# Exploring a minibinder's interface with a DUF7684 protein

The target is a DUF7684 family protein from Sphingomonadales, possibly a single domain of it. Its site combines exposed strands, flanking helices and loops, with aromatic patches among acidic residues. Nothing here comes from a binding measurement: structures and effects alike are predictions.

Target sequence: MTPEYIWVRPGGPMPDLGPEPYLLLLVAEQGVEPEWRNELADHMIATGCFYFCAWGVDCTIWHDCVDMAVLEKFDFQDVPDEEFVMTTWHENEPLEEAMWFAHHCAGHPVTVFERCHILHLAQNAEQQRMLARYNAAVHAPLDEKGNAPWDGKGKEVRSP

Starting binder, 84 residues: GSPRFSAFNYSGGENSEGGQYYKVQAAIADEENKAVRKSLFKKWQKHKKESPNVKDAIRALLDEVKDDPDVSEDLIEVLKELLA

Computed backbone of the complex, before any changes:
């Protein structure tokens, strides 16, 4: 499943995400106003997001907003299996790990989604670089410990 | 990394397809060995795609990993409990 790159500026117009079920990886490089964040989360749920992965600035808050949008859609009643939304946040890890996870691990109990969005929340678009990072991340060879080439945190973080 | 999961927006019964799907994903995410965790996610997705429902996917995953010494007893117990 090849991702679609979608750029959105903080406070910008709601992007066209389509009505078909999709996986969305949010790459948040900028903070946003709370009301706009809620509007975008509502928009994701209204347009067919069934798996939401948050990486970057305020990723835990983004995760909470998407969860709340689903609950509000159903007036805090039972969410049918067909409407269930998996949500994740990817804190303290490189973007490549979130890309790997979204590509290899995202799925749904009932719905088959055929679309994947990389929603890049940033001042400037970086489509070519973002898709190159994605392609490298999801095809990277893993060693016996499950580490990928970008997985140099232990080597770089502590070098005393 | 190890992703964090939420079933916050899911309120169906423990035996619903959504609840079972979440529990499998969360249990795999709790595997401490990164290589084992990543391998399990791939196996889980394969079985989910090949199975008509979540319970059949759980059964297939359990059959594949029940004798694997690298897979935690906690995960095996979760899978068995979901099928009980």

The binder lays its N-terminal loop along the target's M86–W89 strand, while its first two helices cover the stretch from W100 to P109. Each round is compared with the reference, the best design so far.

## Round 1: E17→W

Binder E17, in helix 1, hydrogen-bonds through its backbone to target D81. With tryptophan here, binding is expected to be compromised. The variant has no reliable placement, so contacts cannot explain the loss, and E17 stays.

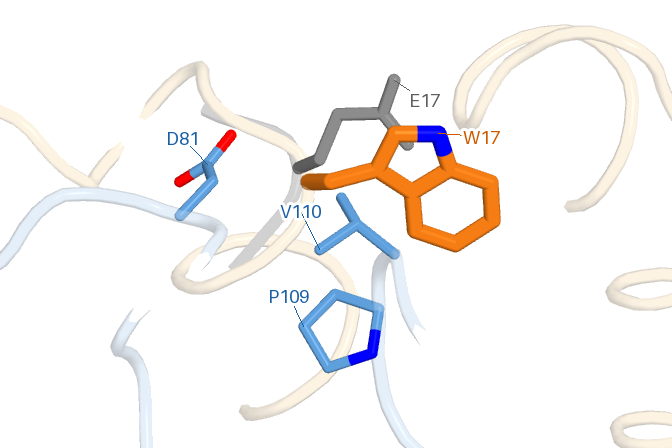
E17→W near target D81, P109 and V110, with the old side chain gray, the new one orange and target residues blue. Dashes in these pictures mark polar contacts in a single prediction; the discussion ignores those that don't recur across predictions.

## Round 2: K42→Y

Binder K42, in helix 2, rests against target W100 and H104. Tyrosine is predicted to make binding much worse, and is dropped. The model cannot settle on a complex; perhaps a rigid ring fits poorly where a flexible chain lay.

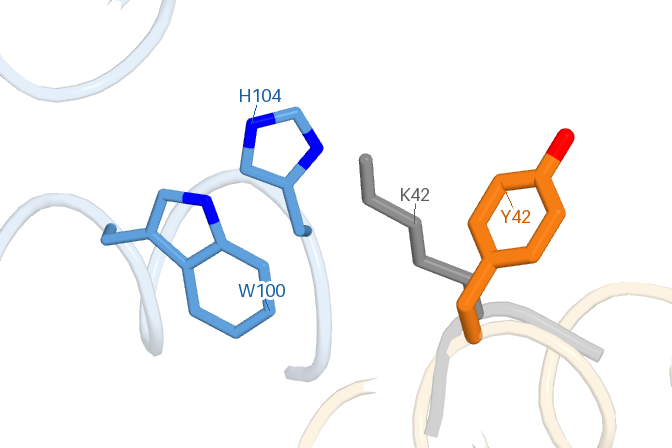
K42→Y beside target W100 and H104.

## Round 3: N9→P

Binder loop residue N9 hydrogen-bonds to target D67 and the V85 backbone, and touches V70 and L71. The proline variant is predicted to bind more tightly, and becomes the reference. P9 makes no persistent contact at this stage, but binder Y10 gains target V79 and binder Y22 gains F84. Proline restricts the backbone, which may present neighboring aromatics well enough to outweigh the lost hydrogen bonds.

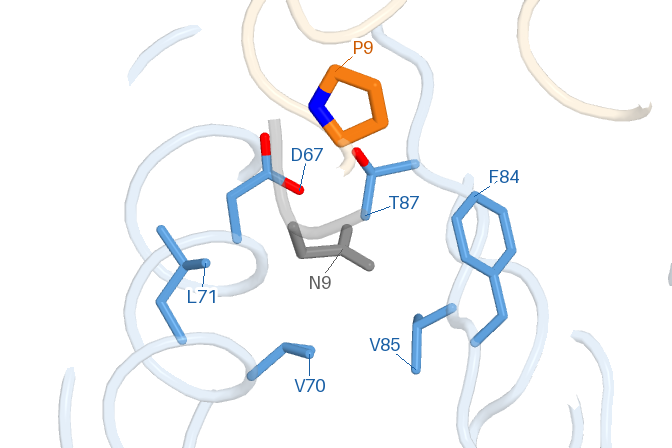
N9→P among target D67, V70, L71, F84, V85 and T87.

## Round 4: E17→D + G18→I

Both binder residues offer backbone hydrogen bonds to target D81. This variant is modelled as a far weaker binder than the reference, and is discarded. No dependable pose emerges. A branched isoleucine could crowd the close approach that glycine allows, though the aspartate may also contribute.

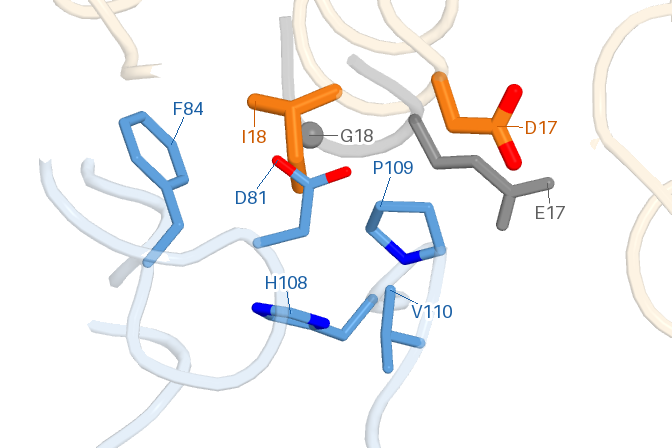
E17→D + G18→I near target D81, F84 and H108–V110.

## Round 5: R4→K + E73→P

Binder R4 pairs backbone to backbone with target W89 and leans on it; E73, in helix 4, has no lasting target contact. With both substitutions, predicted affinity rises, and both carry forward. K4 reproduces arginine's contacts and P73 stays off the interface, so the contacts neither explain the gain nor assign it.

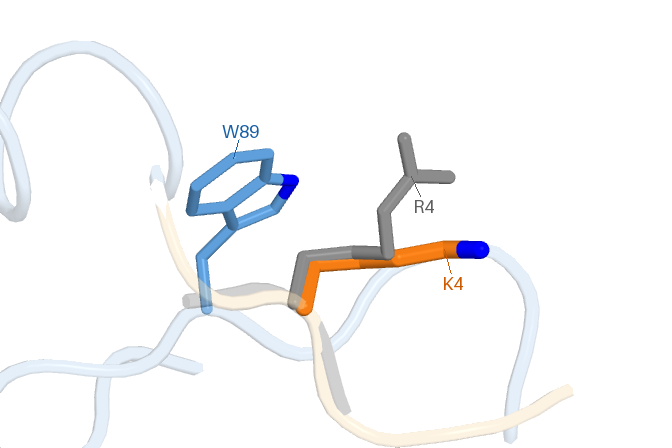
R4→K beside target W89.

## Round 6: K34→R

Binder K34, in helix 2, forms salt bridges with target E97 and D151, hydrogen-bonds to N147 and touches G146. Arginine would be expected to impair binding, so lysine stays. R34 keeps the salt bridges and lies against D151, but loses N147 and G146. Charge alone seems insufficient; lysine's compact tip may fit this loop better.

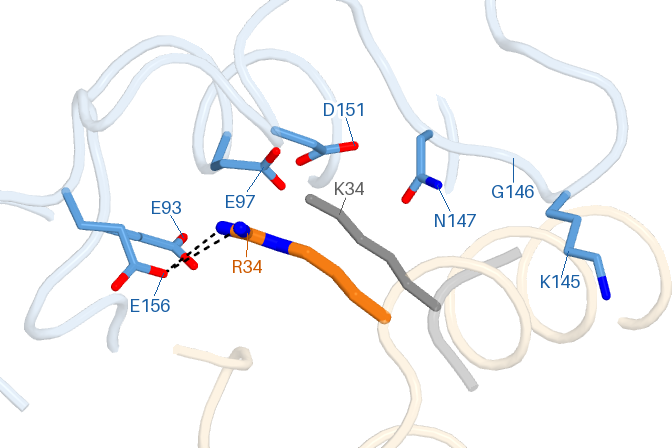
K34→R with target E97, G146, N147 and D151.

## Round 7: F5→Y + F8→L + F41→Y

Binder F5 sits on target M86, T88 and F101, F8 on F84, and F41 on F101 and C105. Together the substitutions are predicted to weaken binding sharply, and none is kept. Both tyrosines retain the packing, and Y5 adds a hydrogen bond to target Y51, but L8 only grazes F84. Lost aromatic contact or the cost of burying hydroxyls could be responsible.

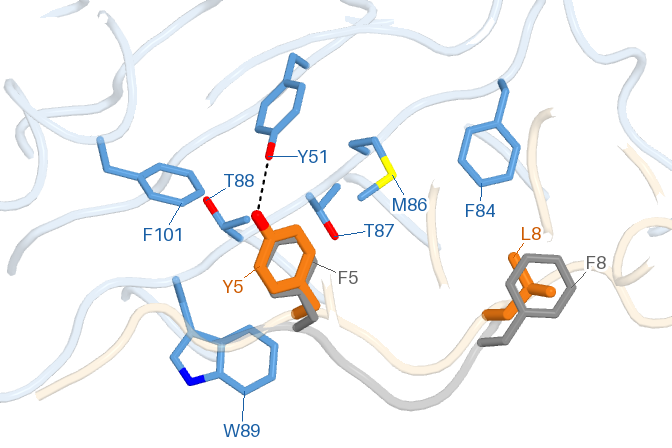
F5→Y + F8→L near target Y51, F84, M86, T88 and F101.

## Round 8: V54→T

Binder V54, in helix 3, touches target P109. The threonine variant is predicted to bind less tightly, so valine remains. T54 hardly reaches P109. Threonine is similar in shape, but trades a methyl for a hydroxyl, presumably a poorer partner for the nonpolar proline ring.

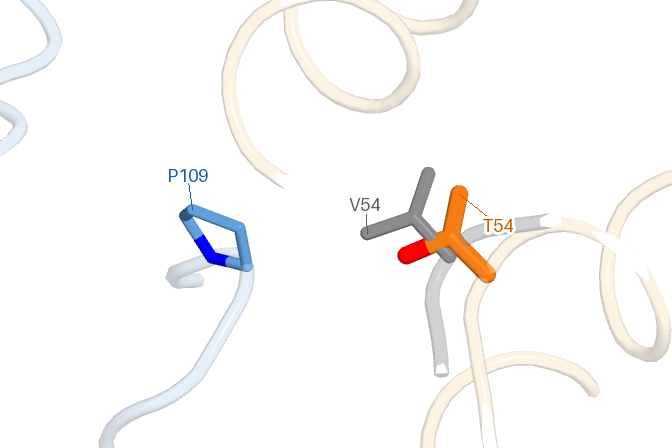
V54→T beside target P109.

## Round 9: K48→F

Binder K48, in helix 2, lies against target P109 and hydrogen-bonds to its backbone. The phenylalanine variant is computed to be much the weaker binder, and is set aside. F48 still touches P109 but cannot make that bond. Binder Y22, Q25 and V54 also lose their respective contacts with F84, M86 and P109, suggesting that the ring shifts the surrounding interface.

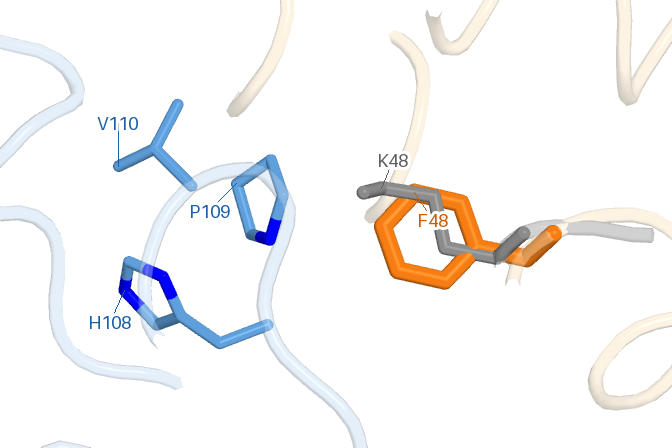
K48→F beside target H108, P109 and V110.

## Round 10: K4→D

Binder K4 holds the backbone pairing and side-chain contact with target W89. With aspartate, computed affinity falls steeply, and K4 stays. The binder's position becomes uncertain. Arginine and lysine can both lay a long, positively charged chain against tryptophan; aspartate is short, favors strand geometry less and brings negative charge to an acidic target.

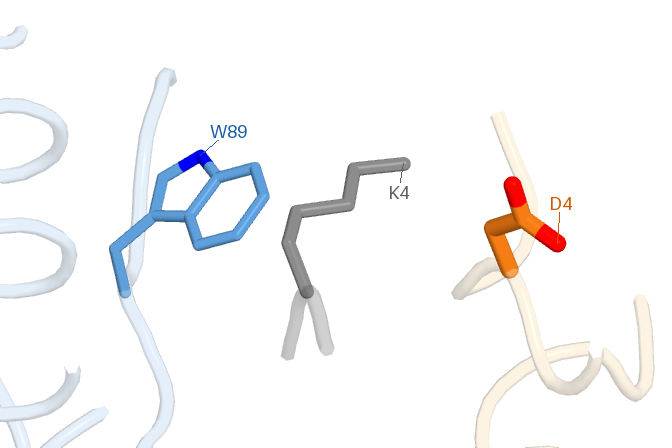
K4→D beside target W89, with the variant laid onto the earlier design's pose.

## Round 11: Y22→G + K38→L + F41→N

Binder Y22 contacts target F84 and M86, and F41 contacts F101 and C105. Binder K38 forms a salt bridge with E97, lies along W100 and hydrogen-bonds to the G146 backbone. These substitutions would be expected to compromise binding, and the reference stands.

G22 only brushes M86. L38 touches W100 and H104 but gives up lysine's polar bonds, while N41 keeps C105, loses F101 and bonds to the H104 backbone. The N-terminal loop gains contacts, yet helix 1 loses its hydrogen bonds to target D81 and G107. The binder seems to reseat, with no single substitution identifiable as the cause.

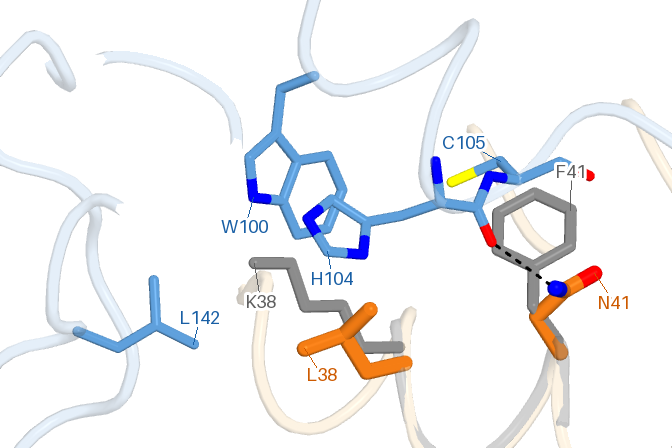
K38→L + F41→N near target W100, H104, C105 and L142, with the old binder laid onto the new pose.

## Round 12: S2→G

Binder S2 makes only glancing contact with target E93. Glycine is predicted to improve binding, and joins the reference. The G2 backbone now hydrogen-bonds to E93, although binder K34 loses its salt bridge with D151. Glycine's freedom probably lets the terminus turn toward the carboxylate.

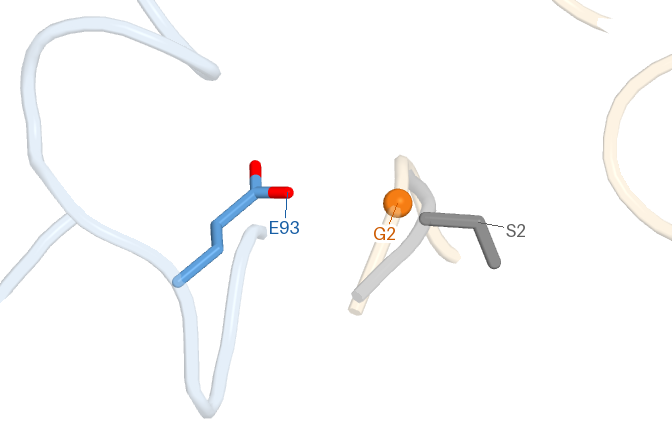
S2→G beside target E93.

## Round 13: S11→G

Binder S11 skims the target's F76–D78 loop. The glycine variant is expected to bind about as tightly as the reference, which remains unchanged. G11 has no regular contact, suggesting that serine contributes little in this design.

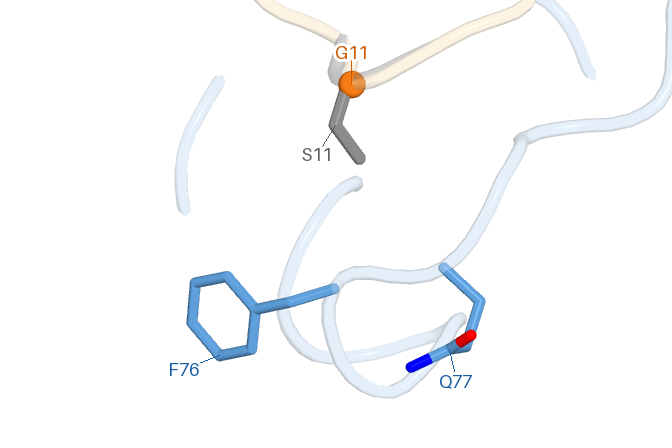
S11→G near target F76 and Q77.

## Round 14: S6→A + K42→L + Q45→H

Binder S6 lightly touches target H63, D67 and W89, and K42 rests on W100 and H104. Binder Q45 contacts C105 and hydrogen-bonds to the A106 backbone. This variant is modelled as the stronger binder, and becomes the reference.

A6 remains marginal, L42 keeps W100 and H104, and H45 trades the hydrogen bond for contact with H104 as well as C105. Binder K34 regains D151 but leaves G146. Leucine may offer a nonpolar surface without the bulk of the earlier tyrosine, though the credit belongs to the set.

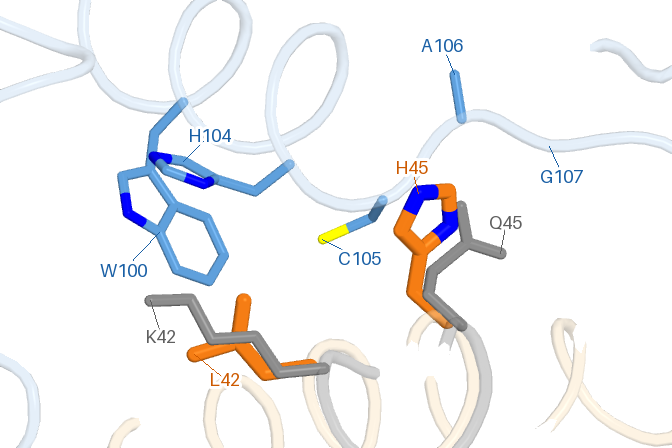
K42→L + Q45→H against target W100 and H104–G107.

## Round 15: S11→G + Q25→E

Binder S11 now hydrogen-bonds to the backbone of target F76. Binder Q25, in helix 1, touches Y51 and hydrogen-bonds to it and to the C105 backbone. With both substitutions, predicted affinity drops sharply, and neither is kept.

G11 merely grazes D78. E25 keeps the Y51 bond and touches M86 but loses C105, as expected if a carboxylate replaces a donor to a carbonyl. Binder S16 loses its bond to target D81, which now lies close to the like-charged binder E17. Round 13 casts suspicion on Q25→E, but S11 has gained a bond since then.

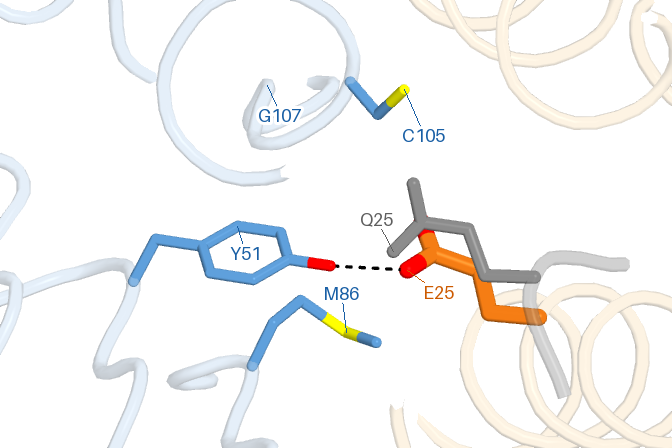
Q25→E among target Y51, M86, C105 and G107.

## The final design

The best design comes from round 14 and carries S2→G + R4→K + S6→A + N9→P + K42→L + Q45→H + E73→P. It is predicted to bind far better than the start, with a confidently modelled interface.

Final sequence: GGPKFAAFPYSGGENSEGGQYYKVQAAIADEENKAVRKSLFLKWHKHKKESPNVKDAIRALLDEVKDDPDVSPDLIEVLKELLA

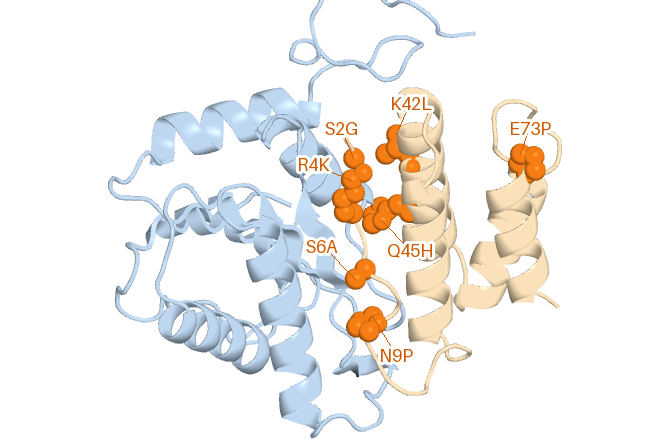
The final complex, target pale blue and binder pale orange, with side chains that differ from the start as orange spheres.

## What this target wants

Along the target's strand, the predictions favor a binder loop with glycine at 2, a long basic residue at 4 and proline at 9. The best design keeps F5, F8 and Y10 against target T88, F84 and the V70/L71/V79 patch.

In helix 1, they favor retaining E17 and G18, whose backbones meet target D81, and Q25 as a donor to the C105 backbone. Binder Y21, never varied, covers target M86 and G107–P109.

In helix 2, they favor lysines at 34 and 38 for the region around target E97, and F41, L42 and H45 over W100–C105, although several were tested only in groups. Target P109 is best served by binder K48 and the nonpolar V54.

The predictions argue against aromatic replacements at binder 17, 42 and 48, acid at 4 and probably 25, and even the conservative K34→R and V54→T.